# Shaping a minibinder for a DUF2093 domain-containing protein

The target is a DUF2093 domain-containing protein from the bacterial order Hyphomicrobiales. The sequence used here may represent a single domain of it.

Target sequence: MIKFSDIGSTEKQAKIKYLDGEFEIIKDGQYVLCAVSGNKISLNDLKYWSVERQEAYDSAHLALIQHRKNI

The binding site draws on three kinds of target structure. Ala60, His61, Ala63, Leu64, His67 and Arg68 form a helical surface, Tyr48 and Trp49 lie in a strand, and loops contribute Asp20, Gly21, Lys47, Ser59 and Ile71.

The starting design is a minibinder of 87 residues whose placement on the target is uncertain.

Starting sequence: SRMATIAEIRDLVKGLGPAARQFVIAVREFANSGTFTEETFDDLWFLWLGPSKGESAAMRRRKKRVKKRARKLAKRLVAAVEAAKNQ

Folding the sequences together gives this model.
């Protein structure tokens, strides 16, 4: 039986190494932060990142904004 | 339709590398939000399907050929997105 405290345990920020089309979990956690908005991105919802910048984004729009700043 | 064109783009770019899925997801999100343009196509392509370190010359040539075909589909997607705004 899972106790309520196990379900509501402190969320941890994951440490992720971003690769071309995939990512590796370096340190377990439930979310990463969007490099542009600062919002939490659940690992289940993580779709957008930059390998070059080692950054995650919570939308394609924010990924594009960051891309445009750096070219 | 937008969905049909996105599926054609997906089929066309599969096999160009592991980041092709991220590219297609981004194209879908821009199309669904009504903000997909030819400029966003070019930027999204460079971001995930641009030249990568260690890529063979054959893969670079394949990406160039596929990009030309995908751009034609992107133009159709832009038109479909604009048509949806006018309904």
């Amino acid at each position: 039986m899972i106790k309520f405290s196990d379900i509501g345990s402190t969320e941890k920020q994951a440490k992720i190494k971003y690769l071309d089309g995939e990512f590796e979990i370096i340190k377990d956690g439930q979310y990463v932060l969007c490099a542009v908005s600062g919002n939490k991105i659940s690992l289940n919802d993580l779709k957008y990142w930059s390998v070059e910048r080692q950054e995650a984004y919570d939308s394609a729009h924010l990924a594009l904004i960051q891309h445009r700043k750096n070219i | 339709s937008r969905m049909a064109t996105i599926a054609e783009i997906r089929d066309l770019v599969k096999g160009l590398g592991p980041a092709a899925r991220q590219f297609v997801i981004a194209v879908r999100e821009f199309a669904n939000s009504g903000t997909f343009t030819e400029e966003t196509f070019d930027d999204l392509w460079f971001l995930w399907l641009g030249p990568s370190k260690g890529e063979s010359a054959a893969m670079r040539r394949r990406k160039k050929r596929v990009k030309k075909r995908a751009r034609k589909l992107a133009k159709r997607l832009v038109a479909a997105v604009e048509a949806a705004k006018n309904q």

All structures here are generated by modelling, and all effects on binding are computed from them rather than measured. Each variant is compared with the reference, meaning the best design up to that point.

## Helices 2 and 3 and an adjoining loop

The first variant carries Ala19Arg in helix 2 of the binder, where the original alanine has no contacts that can be reliably assigned. Predicted binding is essentially unchanged, and the starting design remains the reference. The binder's placement is still uncertain with the long, positive side chain, so no interaction can be attributed to it.

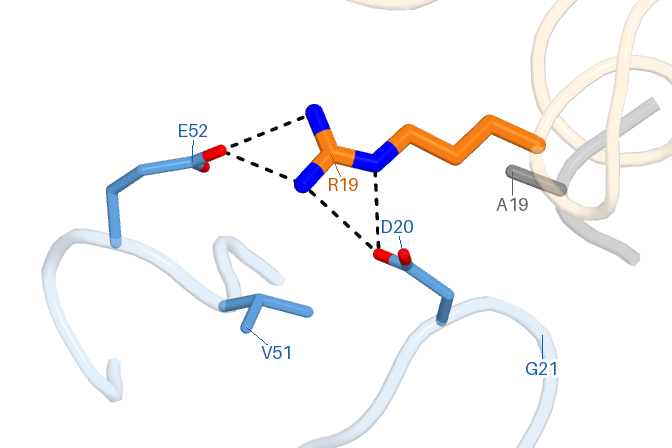
Ala19Arg is shown with the old side chain in gray, the new one in orange, and target residues Asp20, Gly21, Val51 and Glu52 in blue. Dashes in these pictures mark polar contacts in a single prediction; the discussion ignores those that don't recur across predictions.

In helix 3, Trp48Leu exchanges a large aromatic residue, whose partners are likewise undefined, for a smaller aliphatic one. The replacement is predicted to weaken binding and is not kept. A loss of nonpolar surface could be responsible, but the modelled complex is too uncertain to show it.

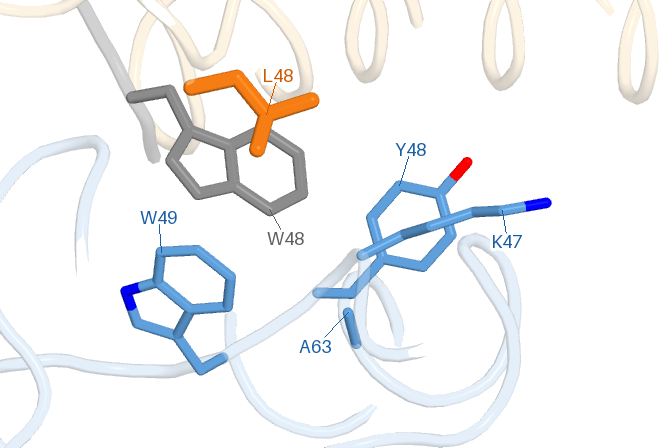
The binder's Trp48Leu replacement is shown with target residues Lys47, Tyr48, Trp49 and Ala63.

Glu29Leu removes a negative charge from helix 2, again at a position with no established contacts. Predicted binding is reduced, so glutamate stays. The result suggests that a polar or charged group is useful here, although neither design docks reliably enough to reveal why.

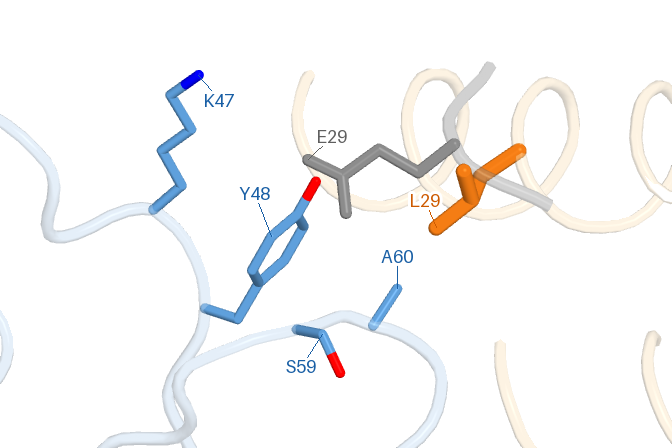
Glu29Leu is shown with target residues Lys47, Tyr48, Ser59 and Ala60.

The next replacement, Gly17Ser, lies in the loop leading into helix 2, where the glycine's target neighbors are unknown. It is predicted to strengthen binding, and this variant becomes the reference. The binder now adopts a defined position, with Ser17 just grazing target Asp20. So light a contact hardly explains the gain, and serine may instead help by restricting a loop that glycine leaves flexible.

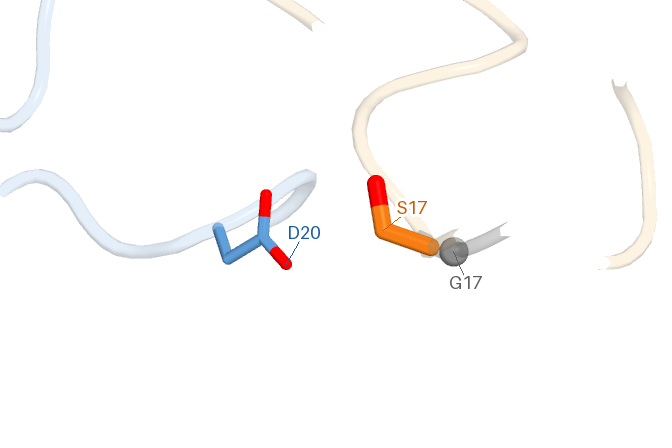
Gly17Ser is shown with target Asp20.

## Aromatic residues of helix 3

In the new reference, binder Phe46 rests against target His67. Phe46Asp replaces its ring with a short, acidic side chain. Predicted binding is greatly improved, and the replacement is carried forward. Asp46 makes only marginal contact with His67, so closer packing at this position is not the explanation. A negative charge may suit the neighborhood of target His67 and Arg68, or removing the ring may let the helix settle more comfortably.

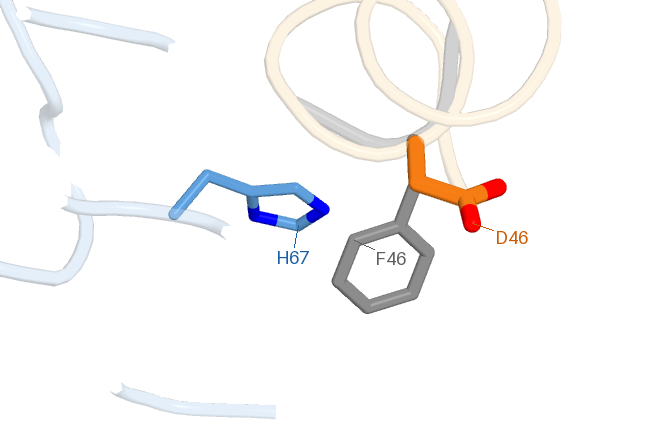
Phe46Asp is shown with target His67.

Trp48Tyr alters a binder residue that lies against target Tyr48 and Ala63 and forms a hydrogen bond to the backbone of target Trp49. This exchange is predicted to be severely damaging, and tryptophan is retained. With tyrosine, the binder can no longer be placed reliably. The tryptophan's indole offers a broad surface and an NH donor in a fixed arrangement, which a phenol ring probably cannot reproduce.

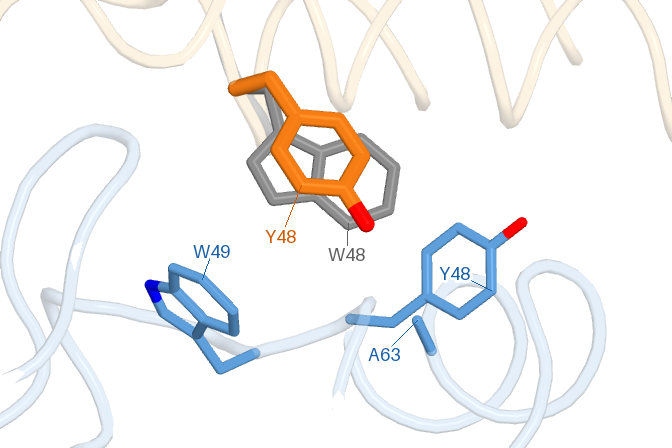
The binder's Trp48Tyr replacement is shown with target residues Tyr48, Trp49 and Ala63.

## The Asp20 edge and the central contacts

Ser17His puts an imidazole ring in place of the loop serine that brushes target Asp20. The replacement is predicted to be tolerated, with no clear advantage, so the reference keeps serine. His17 makes fuller contact with Asp20, and binder Glu29 comes to lie against target Ser59. Additional contact evidently does not guarantee a better prediction.

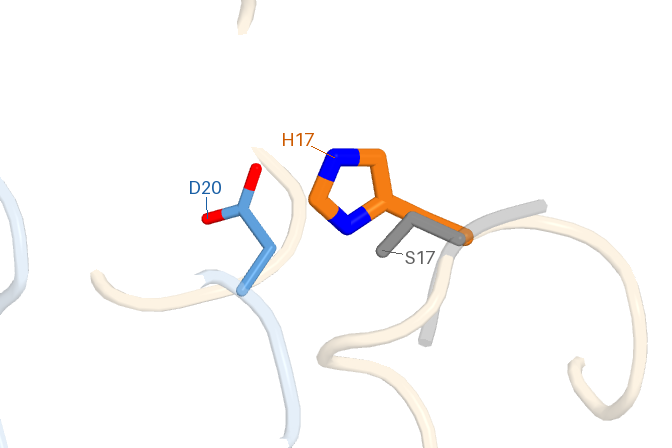
Ser17His is shown with target Asp20.

On helix 2, Phe30 sits against target Ala60, His61 and Leu64, and Phe30Tyr adds a hydroxyl to its ring. The variant is predicted to bind more weakly and is set aside. Tyr30 keeps all three neighbors and adds a hydrogen bond to His61, while binder Asp46 gains closer contact with target His67. These contacts do not account for the loss. One possibility is that drawing the hydroxyl out of water onto a largely nonpolar patch costs more than the bond repays.

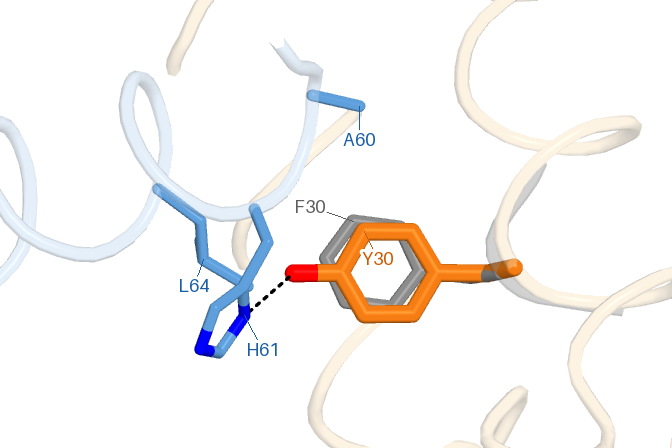
Phe30Tyr is shown with target residues Ala60, His61 and Leu64.

Ser52Lys changes a loop residue beyond helix 3 that has no consistent contact with the target. It is predicted to be advantageous and joins the reference. The longer lysine just reaches target Asp20. Attraction between their opposite charges is a plausible reason, although no salt bridge is seen.

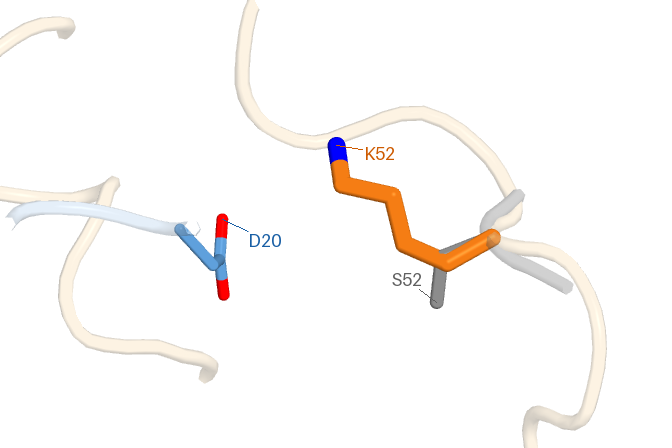
Ser52Lys is shown with target Asp20.

With Lys52 in place, the next variant applies Trp48Tyr to this reference. The binder's tryptophan still contacts target Tyr48 and Ala63 and bonds to the backbone of target Trp49. Predicted binding is sharply reduced, and the reference stands. This time the binder can be placed, but its tyrosine only skims target Asp20, Tyr48, Trp49 and Ala63, and the hydrogen bond is absent. Together with the leucine result, this suggests that the position needs both the size and the donor geometry of tryptophan.

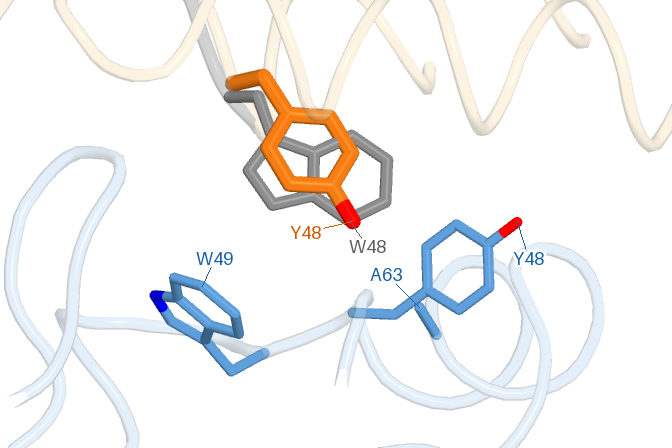
Trp48Tyr is shown in the binder alongside target residues Tyr48, Trp49 and Ala63.

## The face of helix 2

Ala19Ser and Ile25Asn arrive together in helix 2. Beforehand, Ala19 lies at the fringe of target Asp20 and Gly21, and Ile25 leans on target Tyr48. The pair is predicted to strengthen binding, and both replacements are carried forward. Ser19 has the same faint contacts as alanine, whereas Asn25 stays against Tyr48 and gains a hydrogen bond to it through the binder's own backbone. That bond may contribute, but this variant cannot divide the credit between the two replacements.

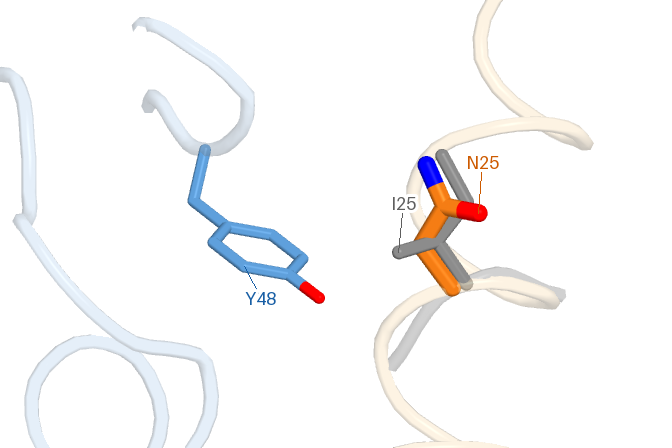
Ile25Asn is shown with target Tyr48.

Phe30Met substitutes a flexible, nonpolar chain for the ring that meets target Ala60, His61 and Leu64. Predicted binding is about the same, and phenylalanine remains in the reference. Met30 keeps Ala60 and Leu64 but loses His61, while binder Ala26 and Glu29 gain contacts with target Tyr48 and Ser59, respectively. Nonpolar coverage of this patch appears to matter more than an aromatic ring as such.

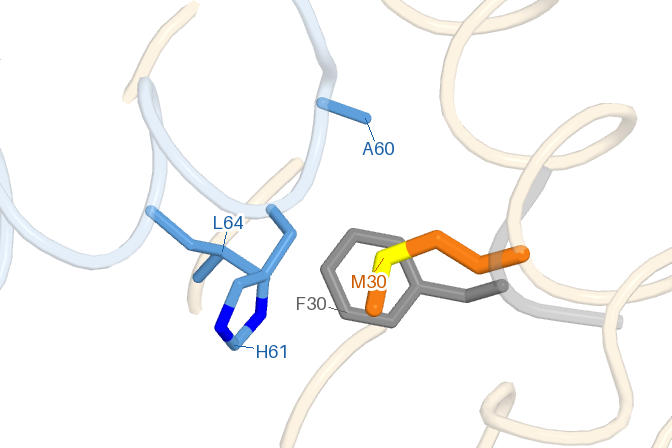
Phe30Met is shown with target residues Ala60, His61 and Leu64.

Another variant combines Pro18His with Phe30Gln. In the reference, Pro18 at the start of helix 2 contacts target Asp20, and Phe30 covers target Ala60, His61 and Leu64. The combination is predicted to weaken binding greatly, and neither replacement is kept. His18 still meets Asp20, but Gln30 retains only a slight contact with Leu64. Gains elsewhere do not compensate: binder Ser19 bonds to the backbone of target Gly21, and binder Glu29 and Thr40 meet target Ser59 and Leu64, respectively. Lost nonpolar coverage would fit the other results at position 30, although removing the proline may also carry a cost.

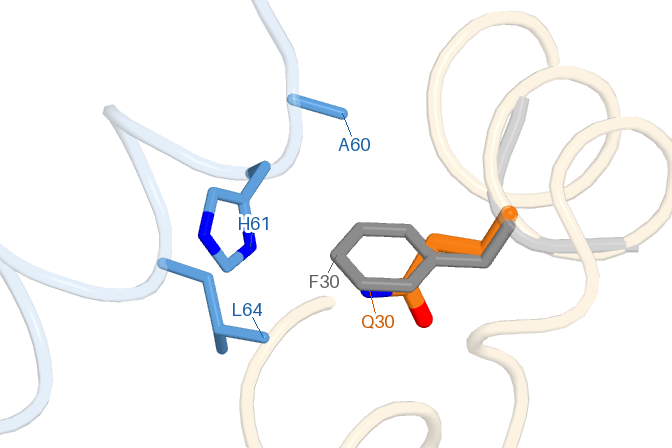
Phe30Gln is shown with target residues Ala60, His61 and Leu64.

Asn25Val places a branched, nonpolar side chain where asparagine contacts target Tyr48 and bonds to it through the binder backbone. The replacement is predicted to be damaging, so asparagine stays. Val25 preserves the contact but, like the earlier isoleucine, lacks the hydrogen bond. Because Ser19 is present in both designs, this comparison supports a role for Asn25 itself. Side chains that branch close to the backbone may obstruct the approach of the target's tyrosine.

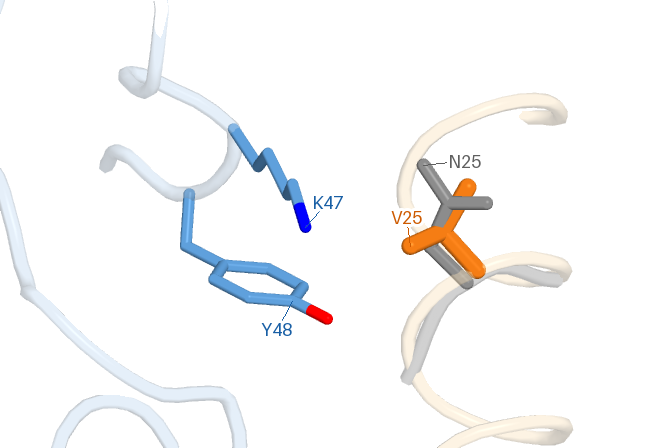
Asn25Val is shown with target residues Lys47 and Tyr48.

## Helix 3 against the target helix

Leu47Tyr enlarges a helix 3 side chain that fits against target Ala63 and His67. Predicted binding is much reduced, and leucine is retained. Tyr47 touches the same two residues, but the adjacent binder Trp48 loses its hydrogen bond to the backbone of target Trp49. The larger ring probably shifts the local fit, which illustrates how a replacement can keep its own contacts while disturbing those of a neighbor.

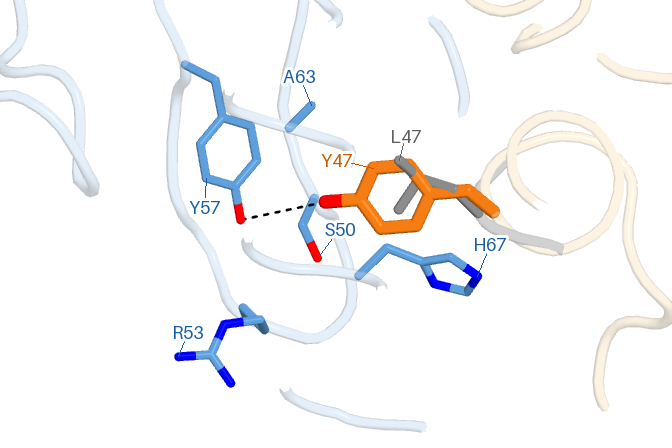
Leu47Tyr is shown with target residues Ser50, Arg53, Tyr57, Ala63 and His67.

Earlier in helix 3, Glu39Lys reverses the charge of a residue in glancing contact with target Arg68. Predicted binding is effectively unchanged, and the reference keeps glutamate. Lys39 brings a positive charge near the arginine, which would ordinarily be unfavorable. Flexible side chains at the rim of the interface may be screened by water well enough for this to matter little.

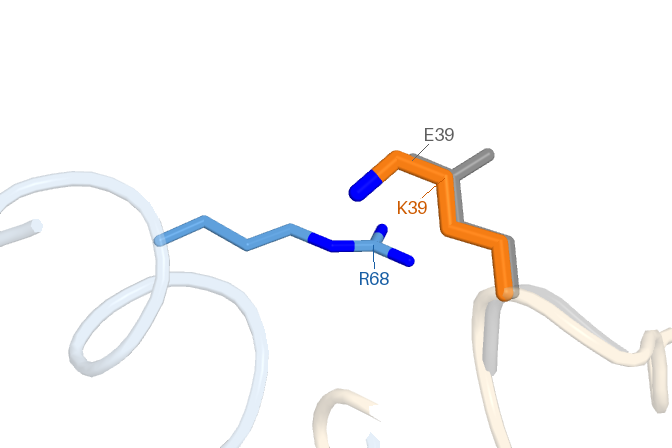
Glu39Lys is shown with target Arg68.

## The assembled interface

The best design overall carries Gly17Ser, Ala19Ser, Ile25Asn, Phe46Asp and Ser52Lys. Its predicted binding is far better than that of the starting design, and its interface is modelled with confidence.

Final sequence: SRMATIAEIRDLVKGLSPSARQFVNAVREFANSGTFTEETFDDLWDLWLGPKKGESAAMRRRKKRVKKRARKLAKRLVAAVEAAKNQ

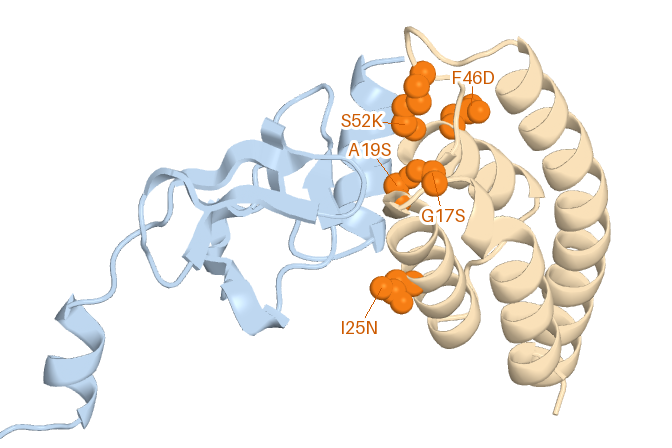
The final complex is shown with the target in pale blue, the binder in pale orange, and the side chains that differ from the start as orange spheres.

## What the target wants from a binder

The predictions favor two binder helices that combine nonpolar contact with hydrogen bonds to the target's backbone. On helix 3, position 48 calls for tryptophan, which contacts target Tyr48 and Ala63 and bonds to the backbone of Trp49. Leucine suits position 47, against target Ala63 and His67. On helix 2, position 30 favors phenylalanine or methionine over target Ala60 and Leu64, and position 25 favors asparagine beside target Tyr48. Glutamate is preferred to leucine at position 29, where in the final model it bonds to target Tyr48 and the backbone of Ala60.

Other binder residues support the modelled interface but are not tested individually. Pro18 rests on target Asp20, and Arg21 bonds to the backbone of target Gly21. Gln22 bonds to the backbone of target Lys47 and lies against Trp49. Asp43 contacts target Leu64 and His67 and forms a salt bridge with Arg68.

Around the binder's periphery, the predictions strongly favor aspartate over phenylalanine at position 46. They also favor lysine at position 52 and serine or histidine at position 17, both near target Asp20. They argue against smaller side chains at position 48, tyrosine at position 47, polar groups at position 30 and valine at position 25.